Interviewer: The target is a RimI-like ribosomal protein S18 acetylase from Actinomycetes, with this sequence: MIIRRRREADLAGCVEALRAVHEADGYPTWWPQDPAVWLSPPGCAAAWVAQDPTGAVLGHVSVVRGVDDPVVAALCGVSTGDLAAVSRLFVAPAARGRGLRLGSALLHAVQQWTSAQGLQLMLDVVDDGAPAVQLYERLGWKLVDLRPADWLTPTGHRHQVRIYLAPDELPQADAIGPH

The starting design is a 71-residue minibinder: SRNKDELEIIVIIPNQGRVVDIFVPPEILILPEEEMEKQLLKFFKEVAKKYGLTELNPEKAAEEVMKVARQ

Modelled complex:
Amino acid sequence: MIIRRRREADLAGCVEALRAVHEADGYPTWWPQDPAVWLSPPGCAAAWVAQDPTGAVLGHVSVVRGVDDPVVAALCGVSTGDLAAVSRLFVAPAARGRGLRLGSALLHAVQQWTSAQGLQLMLDVVDDGAPAVQLYERLGWKLVDLRPADWLTPTGHRHQVRIYLAPDELPQADAIGPH
Amino acid sequence: SRNKDELEIIVIIPNQGRVVDIFVPPEILILPEEEMEKQLLKFFKEVAKKYGLTELNPEKAAEEVMKVARQ
Repeated sequence: MIIRRRREADLAGCVEALRAVHEADGYPTWWPQDPAVWLSPPGCAAAWVAQDPTGAVLGHVSVVRGVDDPVVAALCGVSTGDLAAVSRLFVAPAARGRGLRLGSALLHAVQQWTSAQGLQLMLDVVDDGAPAVQLYERLGWKLVDLRPADWLTPTGHRHQVRIYLAPDELPQADAIGPH
Repeated sequence: SRNKDELEIIVIIPNQGRVVDIFVPPEILILPEEEMEKQLLKFFKEVAKKYGLTELNPEKAAEEVMKVARQ
């Protein structure tokens, strides 16, 4: 299993992985009209794939740069141009429960990249009891804000959204490398 | 010039009930193909020995990286 930078040729495989995630989890809630375009959201600066030995895409993450979040920018003492956010993070159902922890490995790739760029890395997640919250906290991400979502649920309520900042260092016990 | 960030390759292996992320040195990935394959094999053999990674196959890992690097 390899994590590497996403290439244009990977987009079809990424869409197939996203389709499997959508069928299993309902993510994204609505299937995008152009899923290959959706995988590169506005401000996308880089993306990664997790690829098995057969060449199948089993995981994906993008990073967005220039996040317009003045609250988080002020907390970090930076301009919004120096904020980055995790986006389009998913792991195909076929890759889950195999002891590979692809979600954490994809996050580690983004953290290494943003650190090398001198950027502050954040993410947001709906506070709905999703397993992702437990993952981020286990990986040492720090809760820095809790705010109502900008959108309403079908029942007219607002979800709470948790805002996390990446830890300053990658977990040492699970990473081997020159840097 | 080639951006080192674009040469980022991470090999993920299960080992002894844990998952280990192995960051491939970018300076290996800019070598000519024959020398790259040789240095990858050397790197994975050294990593396997140094960290006791009994479930790492250096030959298969080098082959996987070579497949990606040729793209």

Where does it sit?

Designer: Every structure and binding outcome here is computed, not measured. The binder's first strand pairs with the target's N-terminal end, with binder I10 and I12 making backbone hydrogen bonds to target I3 and M1. Its second strand pairs with the target's C-terminal tail at D174 and I176. The binder's second helix also covers target I176, while its third lies against target I2, R4 and P53.

Interviewer: Call the best design so far the baseline. How does D to E at binder position 5 stack up against it?

Designer: Roughly level in predicted binding, so D5 stays. In this loop, the aspartate's backbone hydrogen-bonds to target R5, whereas glutamate forms a salt bridge with it. A charge pair may gain little when water competes for both partners.

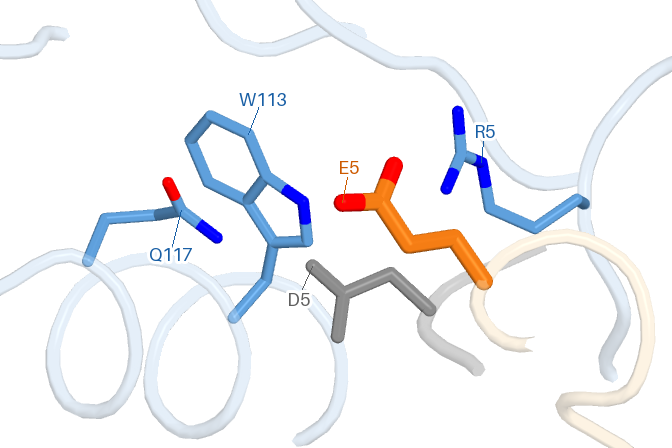
D to E at position 5 near target R5, W113 and Q117, with the old side chain gray, the new one orange and target residues blue. Only one of the repeated predictions is pictured each time, with dashes for its possible hydrogen bonds; the text follows the consensus of the predictions, so the two can differ.

Interviewer: Would you expect I to E at position 9, together with P to I at position 26, to loosen the binder's hold?

Designer: Yes, the predicted hold loosens, and neither is kept. Binder I9, in a loop, rests against target I2, and P26, in the first helix, grazes target P178. The variant cannot be placed reliably. Putting a charge beside a hydrophobic residue could be costly, but the two effects can't be separated.

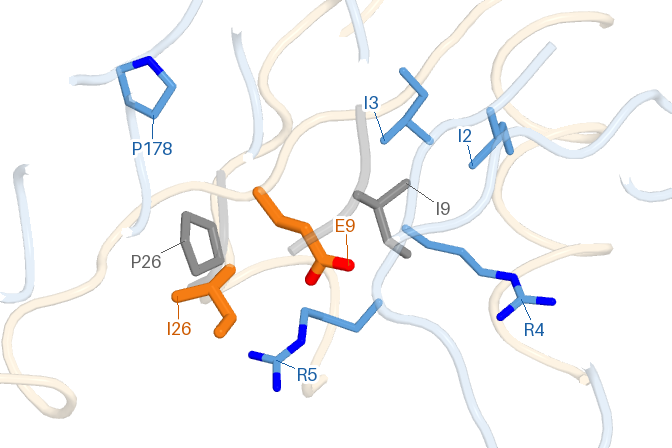
I to E at position 9 and P to I at position 26, overlaid on the earlier pose, with target I2, R4 and P178.

Interviewer: Could V to I at position 47 cost the binder some grip?

Designer: No, the modelled grip stays about as before, and V47 remains. Either side chain reaches target I176 from the second helix, so there seems to be room for the extra carbon but no reward. Elsewhere, binder P14 and E64 lose touch with target L100 and P53, respectively.

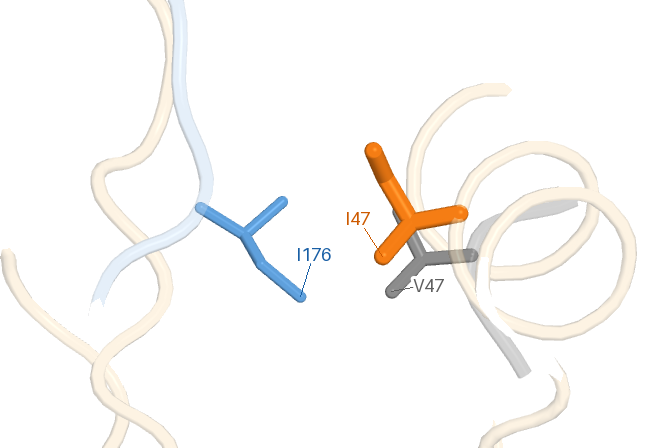
V to I at position 47, with target I176.

Interviewer: How does V to L at position 68 compare with the baseline?

Designer: Behind it on predicted binding, so valine stays. From the third helix, V68 nestles against target I2 and R4, and its backbone hydrogen-bonds to target R7. With leucine there is no dependable bound arrangement, perhaps because the longer side chain doesn't fit.

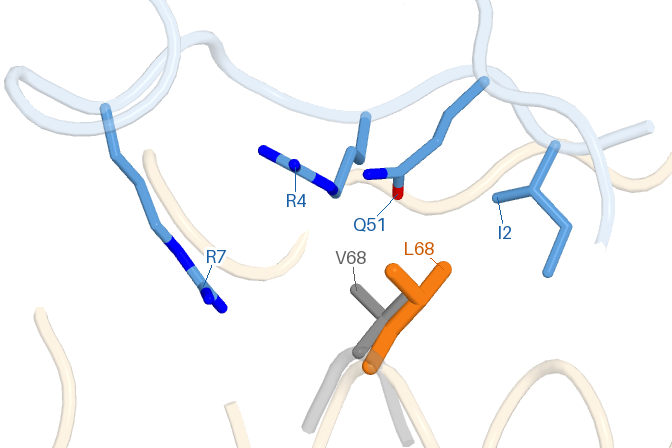
V to L at position 68, with target I2, R4 and R7.

Interviewer: Would V to H at position 20 loosen the hold?

Designer: No, it is predicted to tighten it, and this becomes the baseline. Both residues meet target I176 from the second strand. New contacts appear elsewhere: binder E8 with target R5, binder I22 with target I176, and binder F23 with target H179, though binder E64 leaves target P53. Histidine may help the tail settle along the strand.

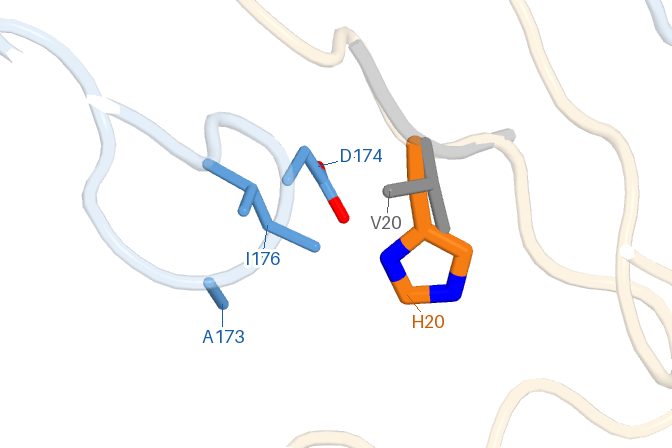
V to H at position 20, with target A173, D174 and I176.

Interviewer: Could V to Y at position 65 cost some grip?

Designer: Yes, the computed grip loosens sharply, so V65 stays. This third-helix valine only brushes target I2, and the tyrosine variant has no trustworthy placement. A bulky ring may disturb how the helix sits against the target or the rest of the binder.

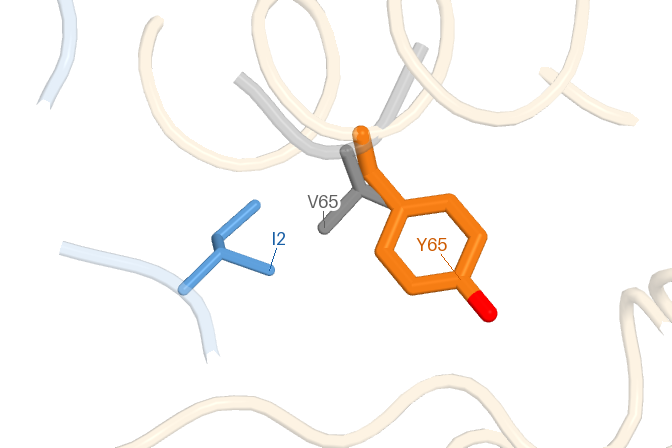
V to Y at position 65, overlaid on the earlier pose, with target I2.

Interviewer: Where does I to W at position 9 stand against the baseline?

Designer: Behind it in modelled binding, so I9 remains. Tryptophan keeps isoleucine's contact with target I2 and adds target R4. Binder F23 gains contact with target I176 and binder Q71 bonds to target Q51, while binder E8 no longer leans on target R5. These changes don't readily explain the setback, and more contact need not mean a better design.

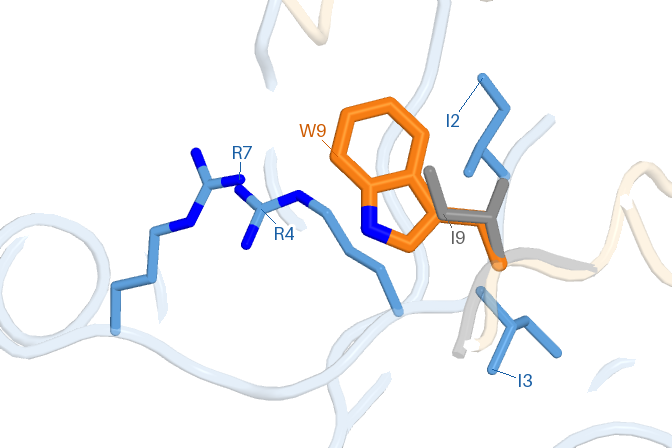
I to W at position 9, with target I2, R4 and R7.

Interviewer: Would you expect I to H at position 22 to loosen the hold?

Designer: Yes, the predicted hold loosens greatly, and it is dropped. Isoleucine on this second strand lies against target I176, whereas histidine finds no lasting partner. Binder H20 also loses target I176, and binder E8 and D21 draw away from target R5 and A105. A polar ring here probably disrupts the hydrophobic cluster holding the tail.

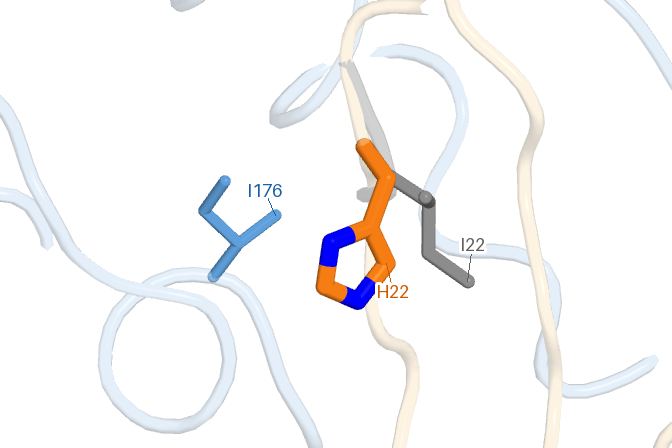
I to H at position 22, with target I176.

Interviewer: Could I to L at position 22 cost any grip?

Designer: No, the expected grip is much the same, and I22 stays. Leucine preserves the contact with target I176, although binder F23 loses target H179. Taken with histidine, this suggests that hydrophobic character matters more here than exact branching.

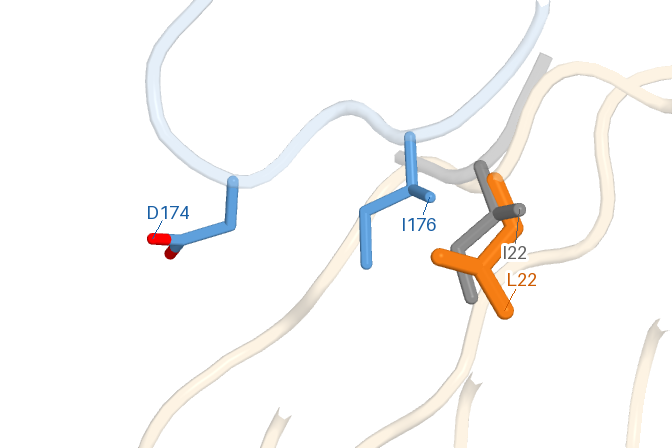
I to L at position 22, with target D174 and I176.

Interviewer: How does R to V at position 18, with D to V at position 21, stack up?

Designer: Far behind in predicted binding, so neither carries forward. Both sit on the second strand. Binder R18 forms a salt bridge with target D174 and bonds to the backbone of target A173. Binder D21 touches target A105, hydrogen-bonds to target H108 and pairs with the tail's backbone. The variant's position on the target is uncertain. Valine side chains offer no polar bonds, but neither replacement can be blamed alone.

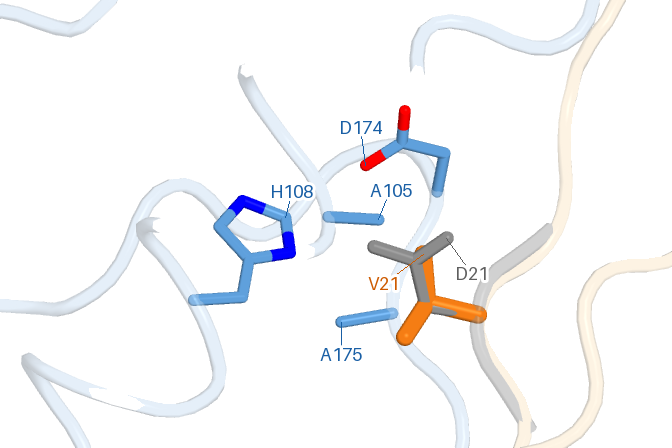
D to V at position 21, with target A105, H108 and D174.

Interviewer: Would F to D at position 23 loosen the hold?

Designer: Yes, the modelled hold loosens, and the baseline stands. This second-strand phenylalanine lies against target Q112 and H179. Aspartate trades that for a hydrogen bond to Q112, keeping the backbone pairing with target I176, while binder D21 loses target A105. The new bond may not repay the cost of drawing a charge out of water.

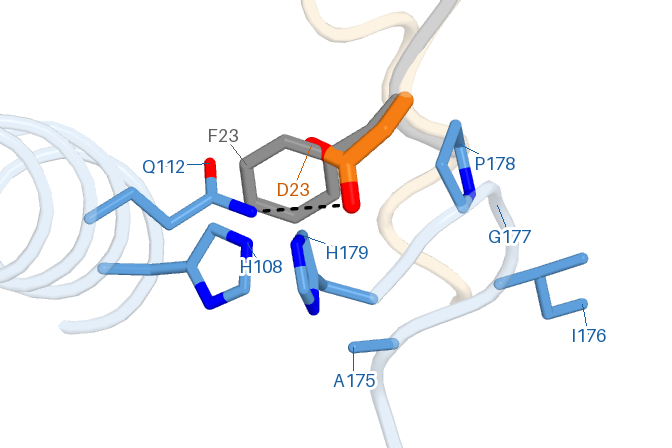
F to D at position 23, with target Q112, I176 and H179.

Interviewer: Could V to P at position 19 cost some grip?

Designer: Yes, the predicted grip loosens, so valine stays. V19 touches target L100 and R101, and proline keeps both and adds target G99. The contacts don't account for the loss, but proline lacks a backbone NH and restricts backbone angles, which probably suits the second strand poorly.

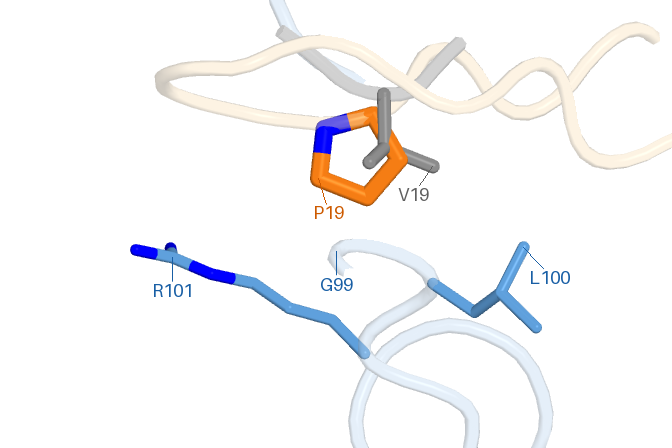
V to P at position 19, with target G99, L100 and R101.

Interviewer: How does E to D at position 64, with V to M at position 65, compare?

Designer: Far behind the baseline in computed binding, and both are dropped. Binder E64 hydrogen-bonds to the backbone of target M1 and lies along target M1 and I2, while binder V65 skims that same I2. No reliable complex emerges for the variant. Aspartate may fall short, or methionine may crowd the third helix, but this pair can't tell us which.

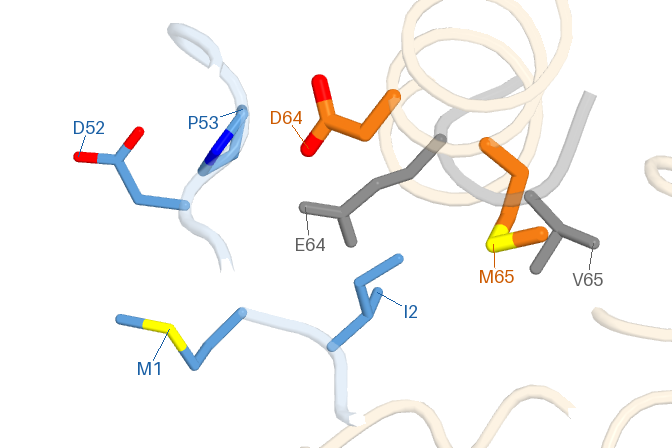
E to D at position 64 and V to M at position 65, with target M1, I2 and P53.

Interviewer: Would you expect E to L at position 64 to loosen the hold?

Designer: Yes, it is predicted to loosen, so E64 stays. Leucine touches target I2 and P53, and binder Q71 gains a hydrogen bond to target R4, but glutamate's interactions with target M1 disappear. That suggests its hydrogen bond is worth more than added hydrophobic surface.

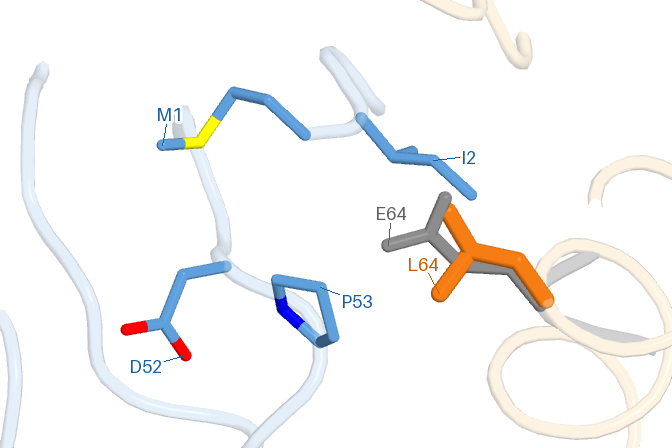
E to L at position 64, with target M1, I2 and P53.

Interviewer: Could I to V at position 12, together with D to Y at position 21, cost some grip?

Designer: No, the modelled grip tightens, and both join H20 in the baseline. On the first strand, V12 keeps the backbone bond to target M1 and the contacts with target M1 and I3, but gives up target A105. Binder Y21 retains A105 and the tail pairing, loses the hydrogen bond to target H108, and reaches target S104. Binder F23 loses target H179. The smaller valine may make room for the ring to cover the target helix, though neither replacement is tested alone.

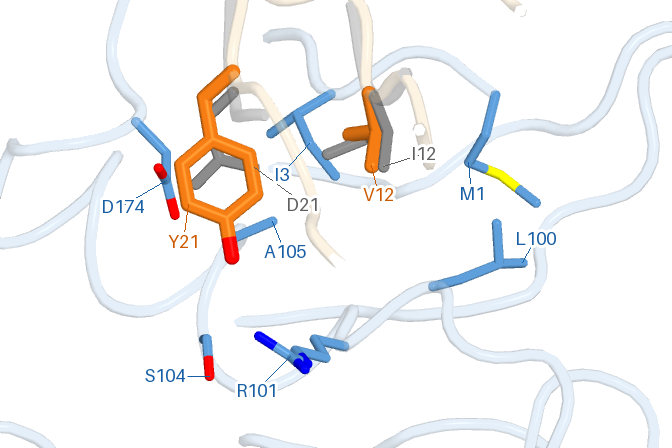
I to V at position 12 and D to Y at position 21, with target M1, I3, S104, A105 and D174.

Interviewer: How does F to N at position 23 stack up against that baseline?

Designer: Ahead of it in predicted binding, so N23 is carried forward. Phenylalanine here rests against target H108, Q112 and A175. Asparagine keeps the backbone pairing with target I176, adds hydrogen bonds to Q112 and the I176 backbone, and meets target G177 and P178. Binder E64 also regains target P53. Unlike aspartate, the neutral amide can donate as well as accept hydrogen bonds, which may explain their different outcomes, although their baselines differ too.

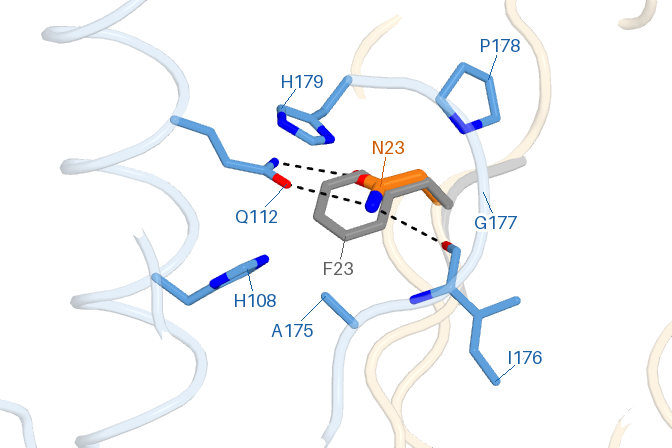
F to N at position 23, with target Q112, I176, G177 and P178.

Interviewer: On this baseline, would V to P at position 19 loosen the hold?

Designer: Yes, the computed hold loosens again, and V19 stays. Proline touches target L100 and R101 as valine does, but binder N23 loses its added bond to the target I176 backbone and its contact with target G177. A distortion may be travelling along the strand.

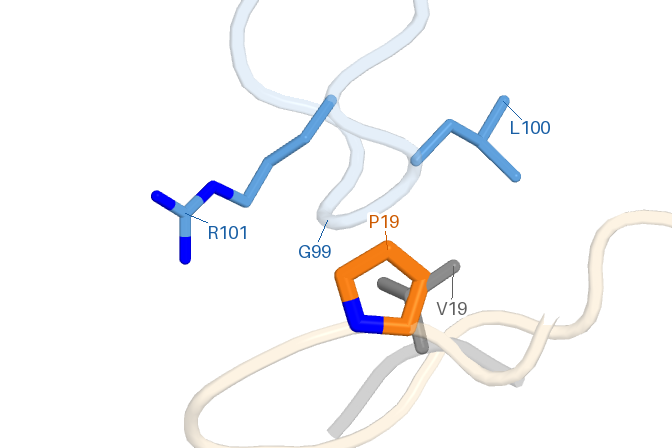
V to P at position 19, with target G99, L100 and R101.

Interviewer: Which design comes out best overall?

Designer: The one combining I to V at position 12, V to H at position 20, D to Y at position 21 and F to N at position 23. It is predicted to bind far better than the start, with a confidently modelled interface. Its sequence is: SRNKDELEIIVVIPNQGRVHYINVPPEILILPEEEMEKQLLKFFKEVAKKYGLTELNPEKAAEEVMKVARQ

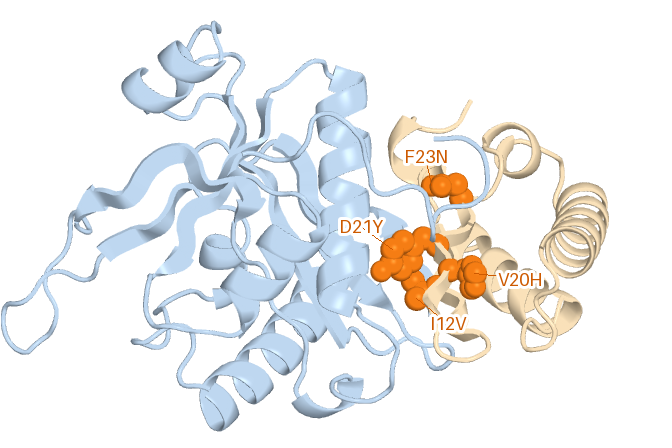
The whole final complex, with the target pale blue, the binder pale orange and side chains that differ from the start as orange spheres.

Interviewer: What does this target want from a binder?

Designer: The predictions favor backbone pairing with both ends of the target, through binder positions 10 and 12 at the N-terminus and 21 and 23 at the tail. They favor surrounding target I176 with binder H20, V47, Y51 and a hydrophobic residue at 22. Tyrosine at 21, alongside valine at 12, suits the target helix, and a neutral amide at 23 links that helix to the tail. The favored design also keeps binder R18 for target D174, modest hydrophobic side chains at 9 and 68 beside target I2, and glutamate at 64 to reach target M1.

The predictions argue against proline at binder position 19, histidine at 22, aspartate at 23, leucine at 64, and added bulk at 9, 65 or 68.